A binder for this site on an HTH araC/xylS-type domain-containing protein faced a mixed chemical problem. The largely helical surface set leucines, a methionine and a tyrosine among acidic and basic side chains, so covering its nonpolar parts also meant accommodating charges that prefer water. All structures here were computed, and each verdict rested on a prediction about the interface, with no affinity measured.

The target sequence was: MIELCESLMADLELSAGTAGKVREILLLNLMRPTSFDVVASRLHMTIRTLRRKLDQENTSFRKLGDELKMQVAIKYLRDTELPMDDIAHSLGFSEAAILRRALKRWTNTGPREFRGGRHSVRN

The starting design, a 71-residue minibinder, was: MRERFERVERRIARELRREFERRDPGDPRLRRRLEAGLHLLKVAGEEFLAAGRLEAAREFAREDLRFFRAQ

Folding the sequences together gives this model.
């Protein structure tokens, strides 16, 4: 079990730089809070080093976690009829209102990749 | 490789449903949490499997079950 997790994380080193490695760890632990220091430890980095590498890739630990949760929340909304309360619970939000506000920010002022697909609207 | 994960997915889905039945099949909240767990298993499992990460998909399936049991 532990050996399999470590092997999977070693394989992830090659996928998408430091941000990709963090993203995969967060996906594996999506239902549980995973602290920045635990992720840094799993990648054999200090917190300072990990933060610097993510900054160099124009992202952050918080941003990666939020993006991943929003992507999964959108899939729940598209593929199921689950109420917001249950989706929020699965993703570790304390209240549905918090998830709802996060989704509104994501859809209105959200990450470039979502807005990039909507460039024609601004013209 | 997909076939091997589908066997694991079916086993974990069966365990999730069995846990639900054991606890309180009349509780609509627990039923919705079961549905959330089954859906996440499919979504995240497919992500890992598409990346060729069969072992990660298996580990995620077990974590999904652990999370539901803690509910």
């Amino acid at each position: 079990m532990i050996e399999l997790c470590e092997s999977l994380m070693a394989d992830l080193e090659l996928s998408a730089g430091t941000a990709g490695k963090v993203r995969e760890i967060l996906l594996l632990n999506l239902m549980r809070p995973t602290s920045f220091d635990v992720v840094a430890s799993r990648l054999h980095m200090t917190i300072r080093t990990l933060r610097r590498k993510l900054d160099q890739e124009n992202t952050s630990f918080r941003k990666l976690g939020d993006e991943l949760k929003m992507q999964v929340a959108i899939k729940y909304l598209r593929d199921t009829e689950l109420p917001m309360d249950d989706i929020a619970h699965s993703l570790g939000f304390s209240e549905a209102a918090i998830l709802r506000r996060a989704l509104k920010r994501w859809t209105n002022t959200g990450p470039r990749e979502f807005r990039g697909g909507r460039h024609s609207v601004r013209n | 490789m997909r076939e091997r994960f589908e066997r694991v997915e079916r086993r974990i889905a069966r365990e999730l449903r069995r846990e639900f039945e054991r606890r309180d099949p009349g509780d609509p909240r627990l039923r919705r949490r079961l549905e959330a767990g089954l859906h996440l298993l499919k979504v995240a499992g497919e992500e890992f499997l598409a990346a060729g990460r069969l072992e990660a998909a298996r580990e995620f399936a077990r974590e999904d079950l652990r999370f539901f049991r803690a509910q």

The binder met the target with its second and third helices. Each mutant was made from the best design so far and compared with it.

The replacement D64N, in the third helix, gave a much poorer predicted binder. The aspartate had only grazed target M31, yet with the neutral amide in its place the binder could not be placed reliably. So faint a contact did not explain the loss.

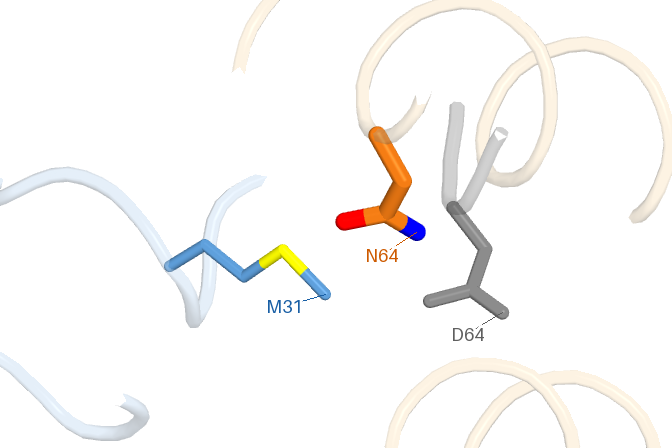
Binder D64N is shown with target M31, with the old side chain gray, the new one orange and the target residue blue. The close-ups each come from a single predicted structure, whose polar contacts are dashed; the text follows the consensus of the predictions, so the two can differ.

E63Y, one position earlier, also made a far poorer predicted binder. The glutamate had formed a salt bridge with target R32, and the mutant had no dependable binding geometry. Losing the negative charge opposite that arginine was a likely cause, although the bulk of the ring may also have mattered.

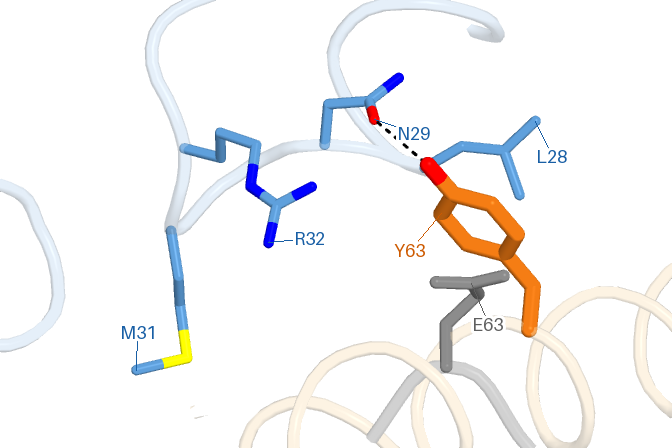
Binder E63Y is shown with target L28, N29, M31 and R32.

Together, R4E, H39F and D64N produced a better predicted binder, and all three were carried forward. In the second helix, H39 had rested against target Y76, D79 and T80. Phenylalanine kept those partners and added target K75, although binder A36 lost its packing against Y76. Binder position 4, in the first helix, made no lasting contact in either form, and N64 still only brushed target M31.

A nonpolar ring plausibly suited the tyrosine and the hydrocarbon stem of the lysine, but no mutant isolated H39F. The damage from D64N evidently depended on the surrounding sequence.

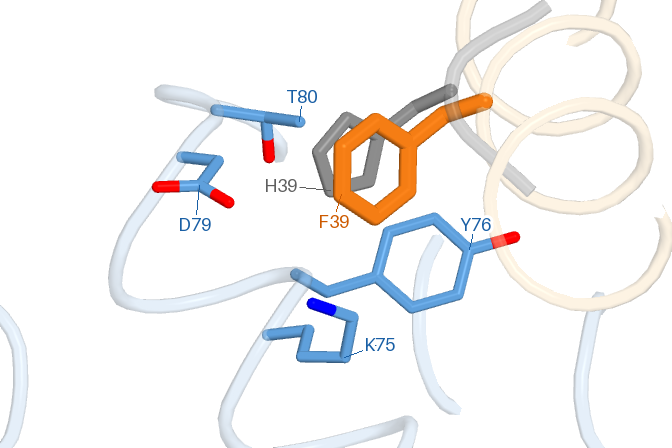
Binder H39F is shown with target K75, Y76, D79 and T80.

With G45L, in the second helix, the design became a much poorer predicted binder. Neither residue engaged the target steadily, but elsewhere binder R32 lost target L82, F60 lost target M31, and Q71 lost its hydrogen bond to target H89. Making room for leucine may have shifted the binder's helices.

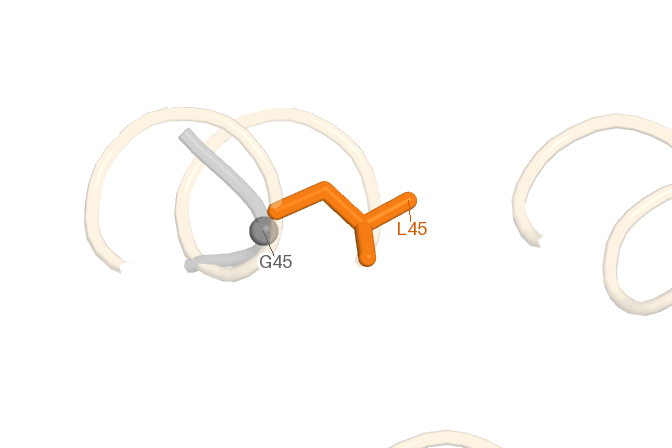
Binder G45L is shown, with no target residue close enough to draw.

The mutant combining F39W and F48Q was a far poorer predicted binder. F39 had occupied the patch around target Y76, while F48, farther along the same helix, had covered target E24, L27 and L28. No credible complex emerged. Tryptophan may have been too large, or glutamine too polar for the leucines.

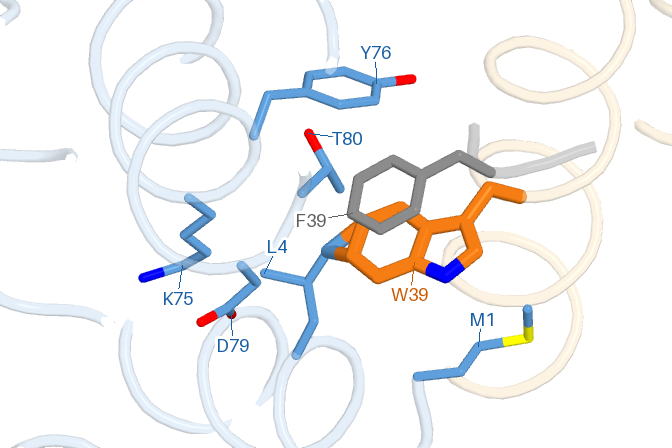
Binder F39W is shown with target residues including K75, Y76, D79 and T80.

Pairing A50W with F60Y resulted in a much poorer predicted binder, whose position on the target was uncertain. A50, in the second helix, had lacked a steady target partner, whereas F60, in the third, had lain against target L28 and M31. Burying a hydroxyl there could have been costly, though the large tryptophan was also suspect.

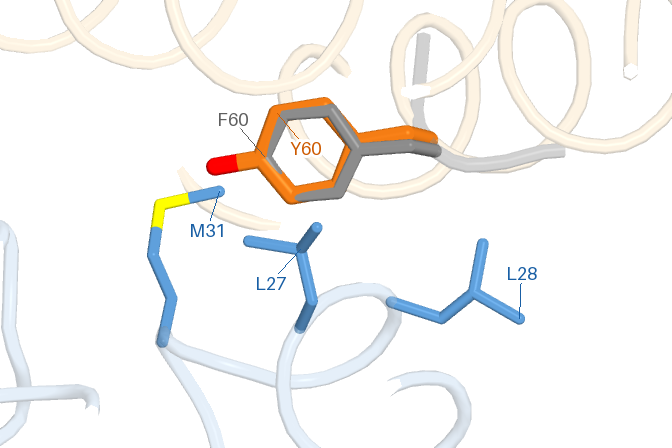
Binder F60Y is shown with target L27, L28 and M31.

L40I, A50L and A56V jointly gave a far poorer predicted binder with no well-defined placement. L40 had contacted target M31 and Y76, A56 had skimmed target E24 and L28, and A50 had stood clear. All three positions stayed nonpolar, which suggested a problem of shape: isoleucine and valine branch next to the backbone, and both alanines had gained bulk.

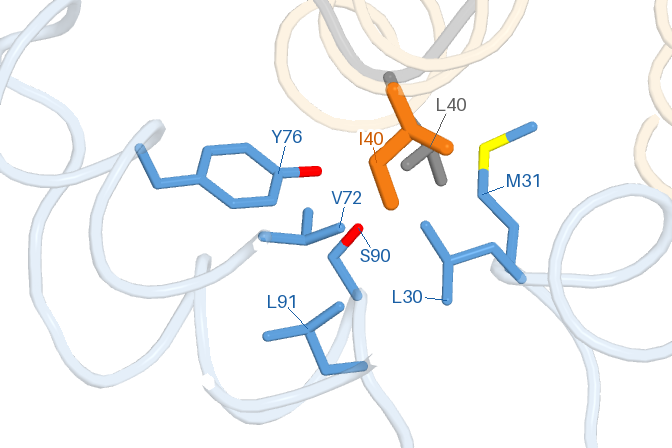
Binder L40I is shown with target residues including L30, M31, V72 and Y76.

On its own, A56I yielded a much poorer predicted binder. Of the alanine's light contacts with target E24 and L28, only the latter remained. Binder L40 also parted from target Y76, and F60 from target M31, as though the larger side chain in the third helix had altered how the binder sat.

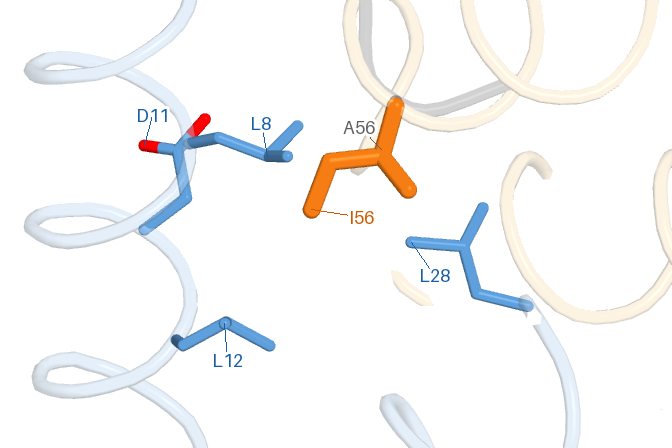
Binder A56I is shown with target L8, D11, L12 and L28, with the old binder laid onto the new pose.

The replacements E35D, E59D and F67I made a far poorer predicted binder, and its docking was unresolved. The original side chains had leaned on target L82, L28 and M31, respectively. Aspartate preserves glutamate's charge but is one methylene shorter, and isoleucine lacks phenylalanine's broad face, so lost reach was a reasonable explanation at any of the three.

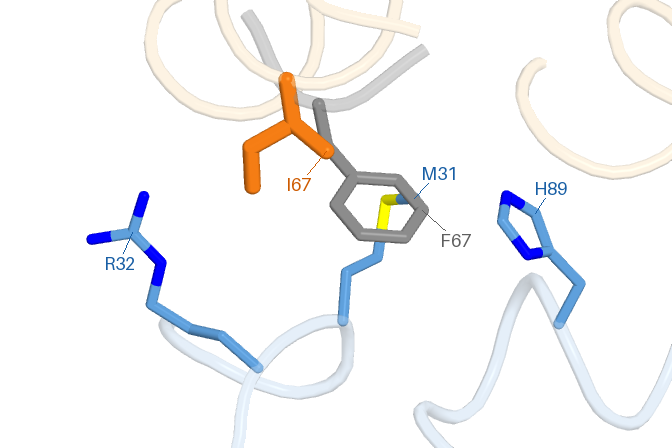
Binder F67I is shown with target M31, R32 and H89.

Introducing E35I and A36I side by side in the second helix left a much poorer predicted binder, without a trustworthy bound structure. E35 had touched target L82, and the backbone of A36 had hydrogen-bonded to target Y76. Such a bond requires a close approach, which a branched side chain might have obstructed.

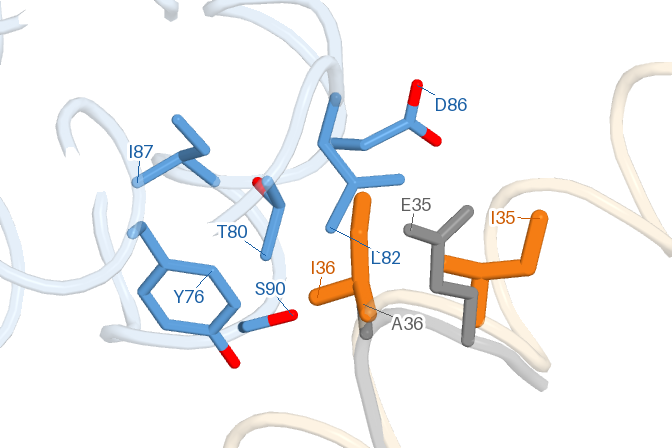
Binder E35I and A36I are laid onto the earlier design's pose, with target residues including Y76, L82, D86 and I87.

A36Y combined with F60I was likewise a far poorer predicted binder. No reliable arrangement succeeded the one in which A36 had bonded to target Y76 and F60 had covered target L28 and M31. Crowding at the first position, loss of the flat ring at the second, or both could have been responsible.

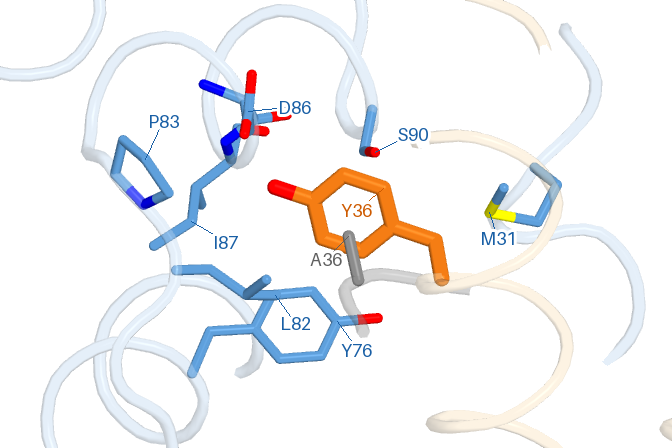
Binder A36Y is shown with target residues including M31, Y76, L82 and I87.

When F48Y and E59L were introduced, the result was a much poorer predicted binder of uncertain orientation. Both original residues had met target L28, with F48 also reaching target E24 and L27. The added hydroxyl may have suited the leucines badly, while removing the glutamate's charge may have cost attraction to the target's arginines.

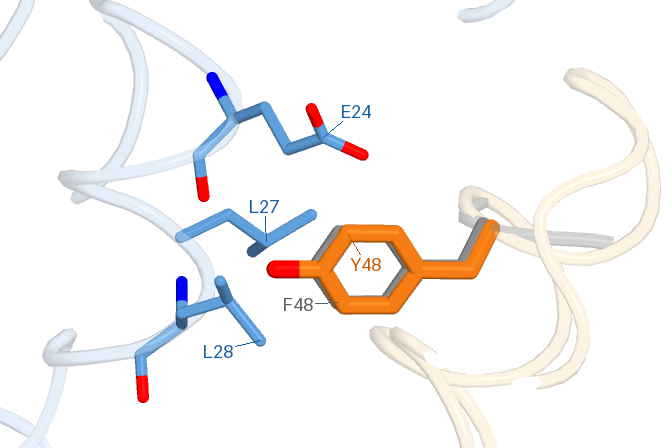
Binder F48Y is laid onto the earlier design's pose, with target E24, L27 and L28.

K42R and R58E, in the second and third helices, gave a better predicted binder that became the best design so far. Neither position held a steady target contact before or after, so contacts did not explain the gain. The charge reversal at position 58 might have acted through the binder's overall electrostatics, but the two replacements were never separated.

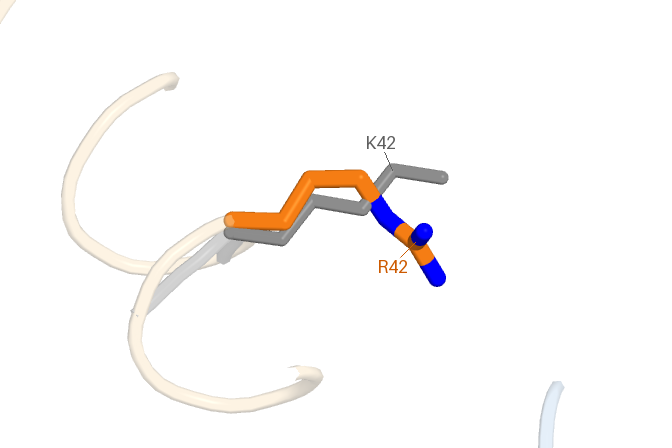
Binder K42R is shown, with no target residue close enough to draw.

The double replacement R32M and E35W produced a far poorer predicted binder that found no convincing position. Binder R32 had stretched across target L82, P83 and D86, forming a salt bridge with the aspartate, and E35 had shared L82. Methionine could not preserve that ion pair, and tryptophan may have crowded the same region.

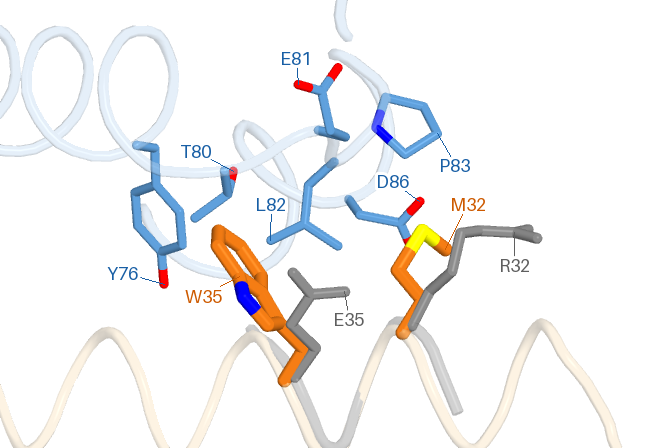
Binder R32M and E35W are laid onto the earlier design's pose, with target residues including L82, P83 and D86.

F39M with F60V made a much poorer predicted binder, again with an ill-defined complex. The mutant gave up both the ring beside target Y76 and the ring over target L28 and M31. Flexible methionine and short valine are still hydrophobic, so size or shape probably mattered at one position at least.

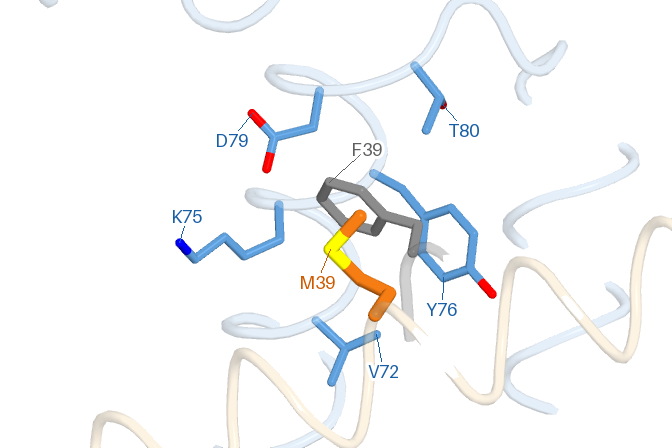
Binder F39M is shown with target V72, K75, Y76, D79 and T80.

The A57F mutant was a better predicted binder, and this third-helix replacement was kept. Neither alanine nor phenylalanine contacted the target steadily. Binder E59, however, gained a salt bridge with target R42, while binder A44, E47 and F48 lost contacts with target L27, L12 and L14, respectively. The ring probably acted indirectly, by adjusting how the helices were presented.

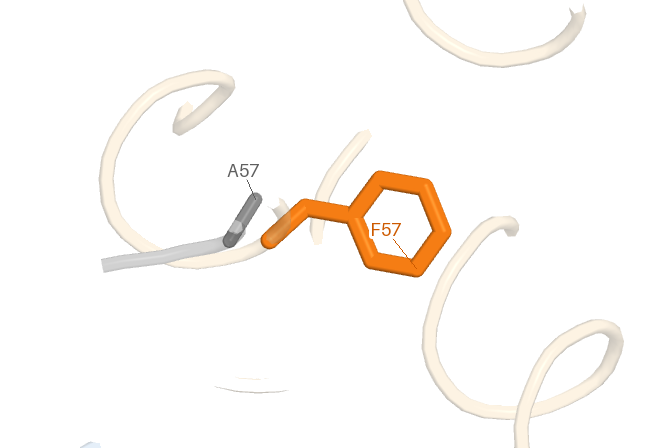
Binder A57F is shown, with no target residue close enough to draw.

F39V turned that design into a far poorer predicted binder. Valine still touched target K75 and Y76 but no longer reached D79 or T80. This single replacement isolated position 39 and suggested that its side chain needed to span the whole patch.

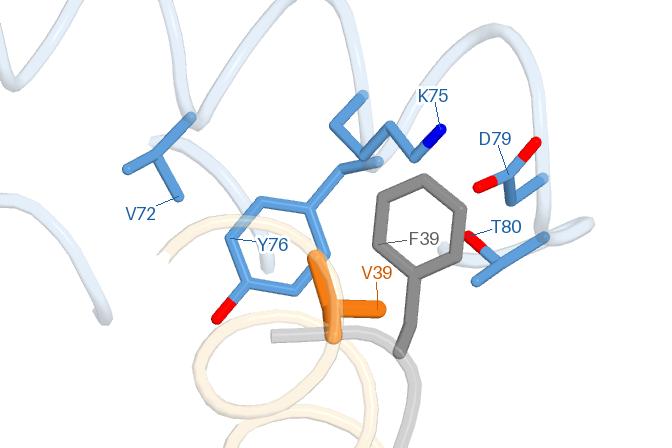
Binder F39V is shown with target V72, K75, Y76, D79 and T80.

E35Q, G52A and A56S gave a comparable predicted binder and were not carried forward. Q35 only grazed target L82, where glutamate had made fuller contact, and loop position 52 remained without a steady partner. S56 hydrogen-bonded to target E24, against which alanine had simply rested. These effects may have been small or may have cancelled.

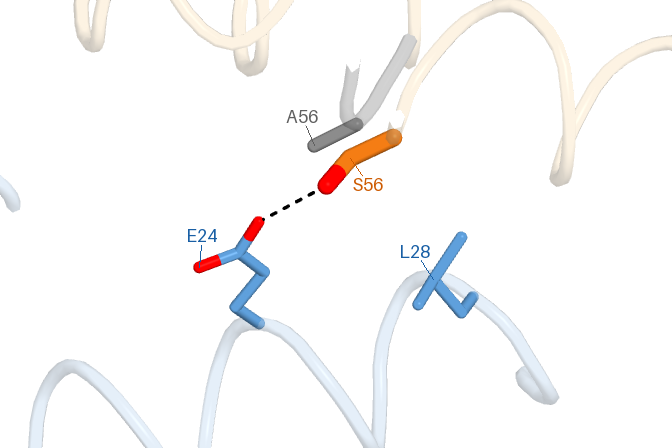
Binder A56S is shown with target E24 and L28.

The best design overall carried R4E, H39F, K42R, A57F, R58E and D64N. It was a far better predicted binder than the starting design, with a confidently modelled interface.

Its sequence was: MREEFERVERRIARELRREFERRDPGDPRLRRRLEAGLFLLRVAGEEFLAAGRLEAFEEFARENLRFFRAQ

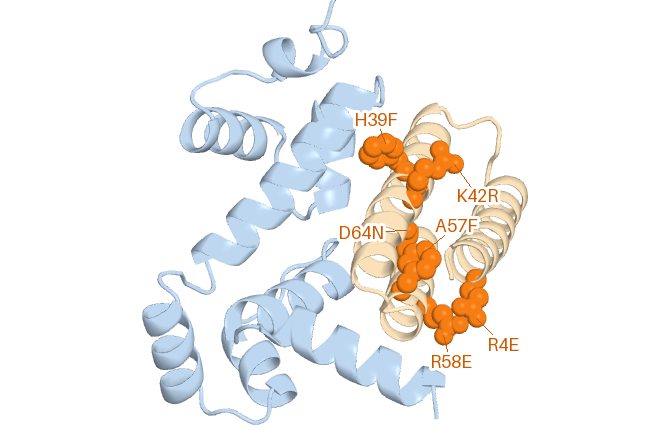
The final complex is shown with the target pale blue, the binder pale orange and the side chains that differ from the start as orange spheres.

For this target, the predictions favored a closely fitted nonpolar core. Binder F39 spanned target K75, Y76, D79 and T80, and L40 met target M31 and Y76. Binder F48, F60 and F67 together covered target L27, L28 and M31. The case for phenylalanine was clearest at position 39, since the others were changed only in combinations. Small residues were favored at binder position 36, whose backbone bonded to target Y76, and at 56, where alanine or serine was accommodated.

Around that core, the favored design matched charges: binder R32, E47, R53, E59 and E63 paired with target D86, R23, E24, R42 and R32, respectively. The predictions argued against trading E63 for an uncharged ring, shrinking F39, or putting a bulky aliphatic residue at 45 or 56. Less directly, they discouraged removing the charge of binder R32 and making the core rings smaller or more polar. They also rewarded some replacements with no steady target contact, namely A57F and the pair K42R and R58E, which left the core side chains in place.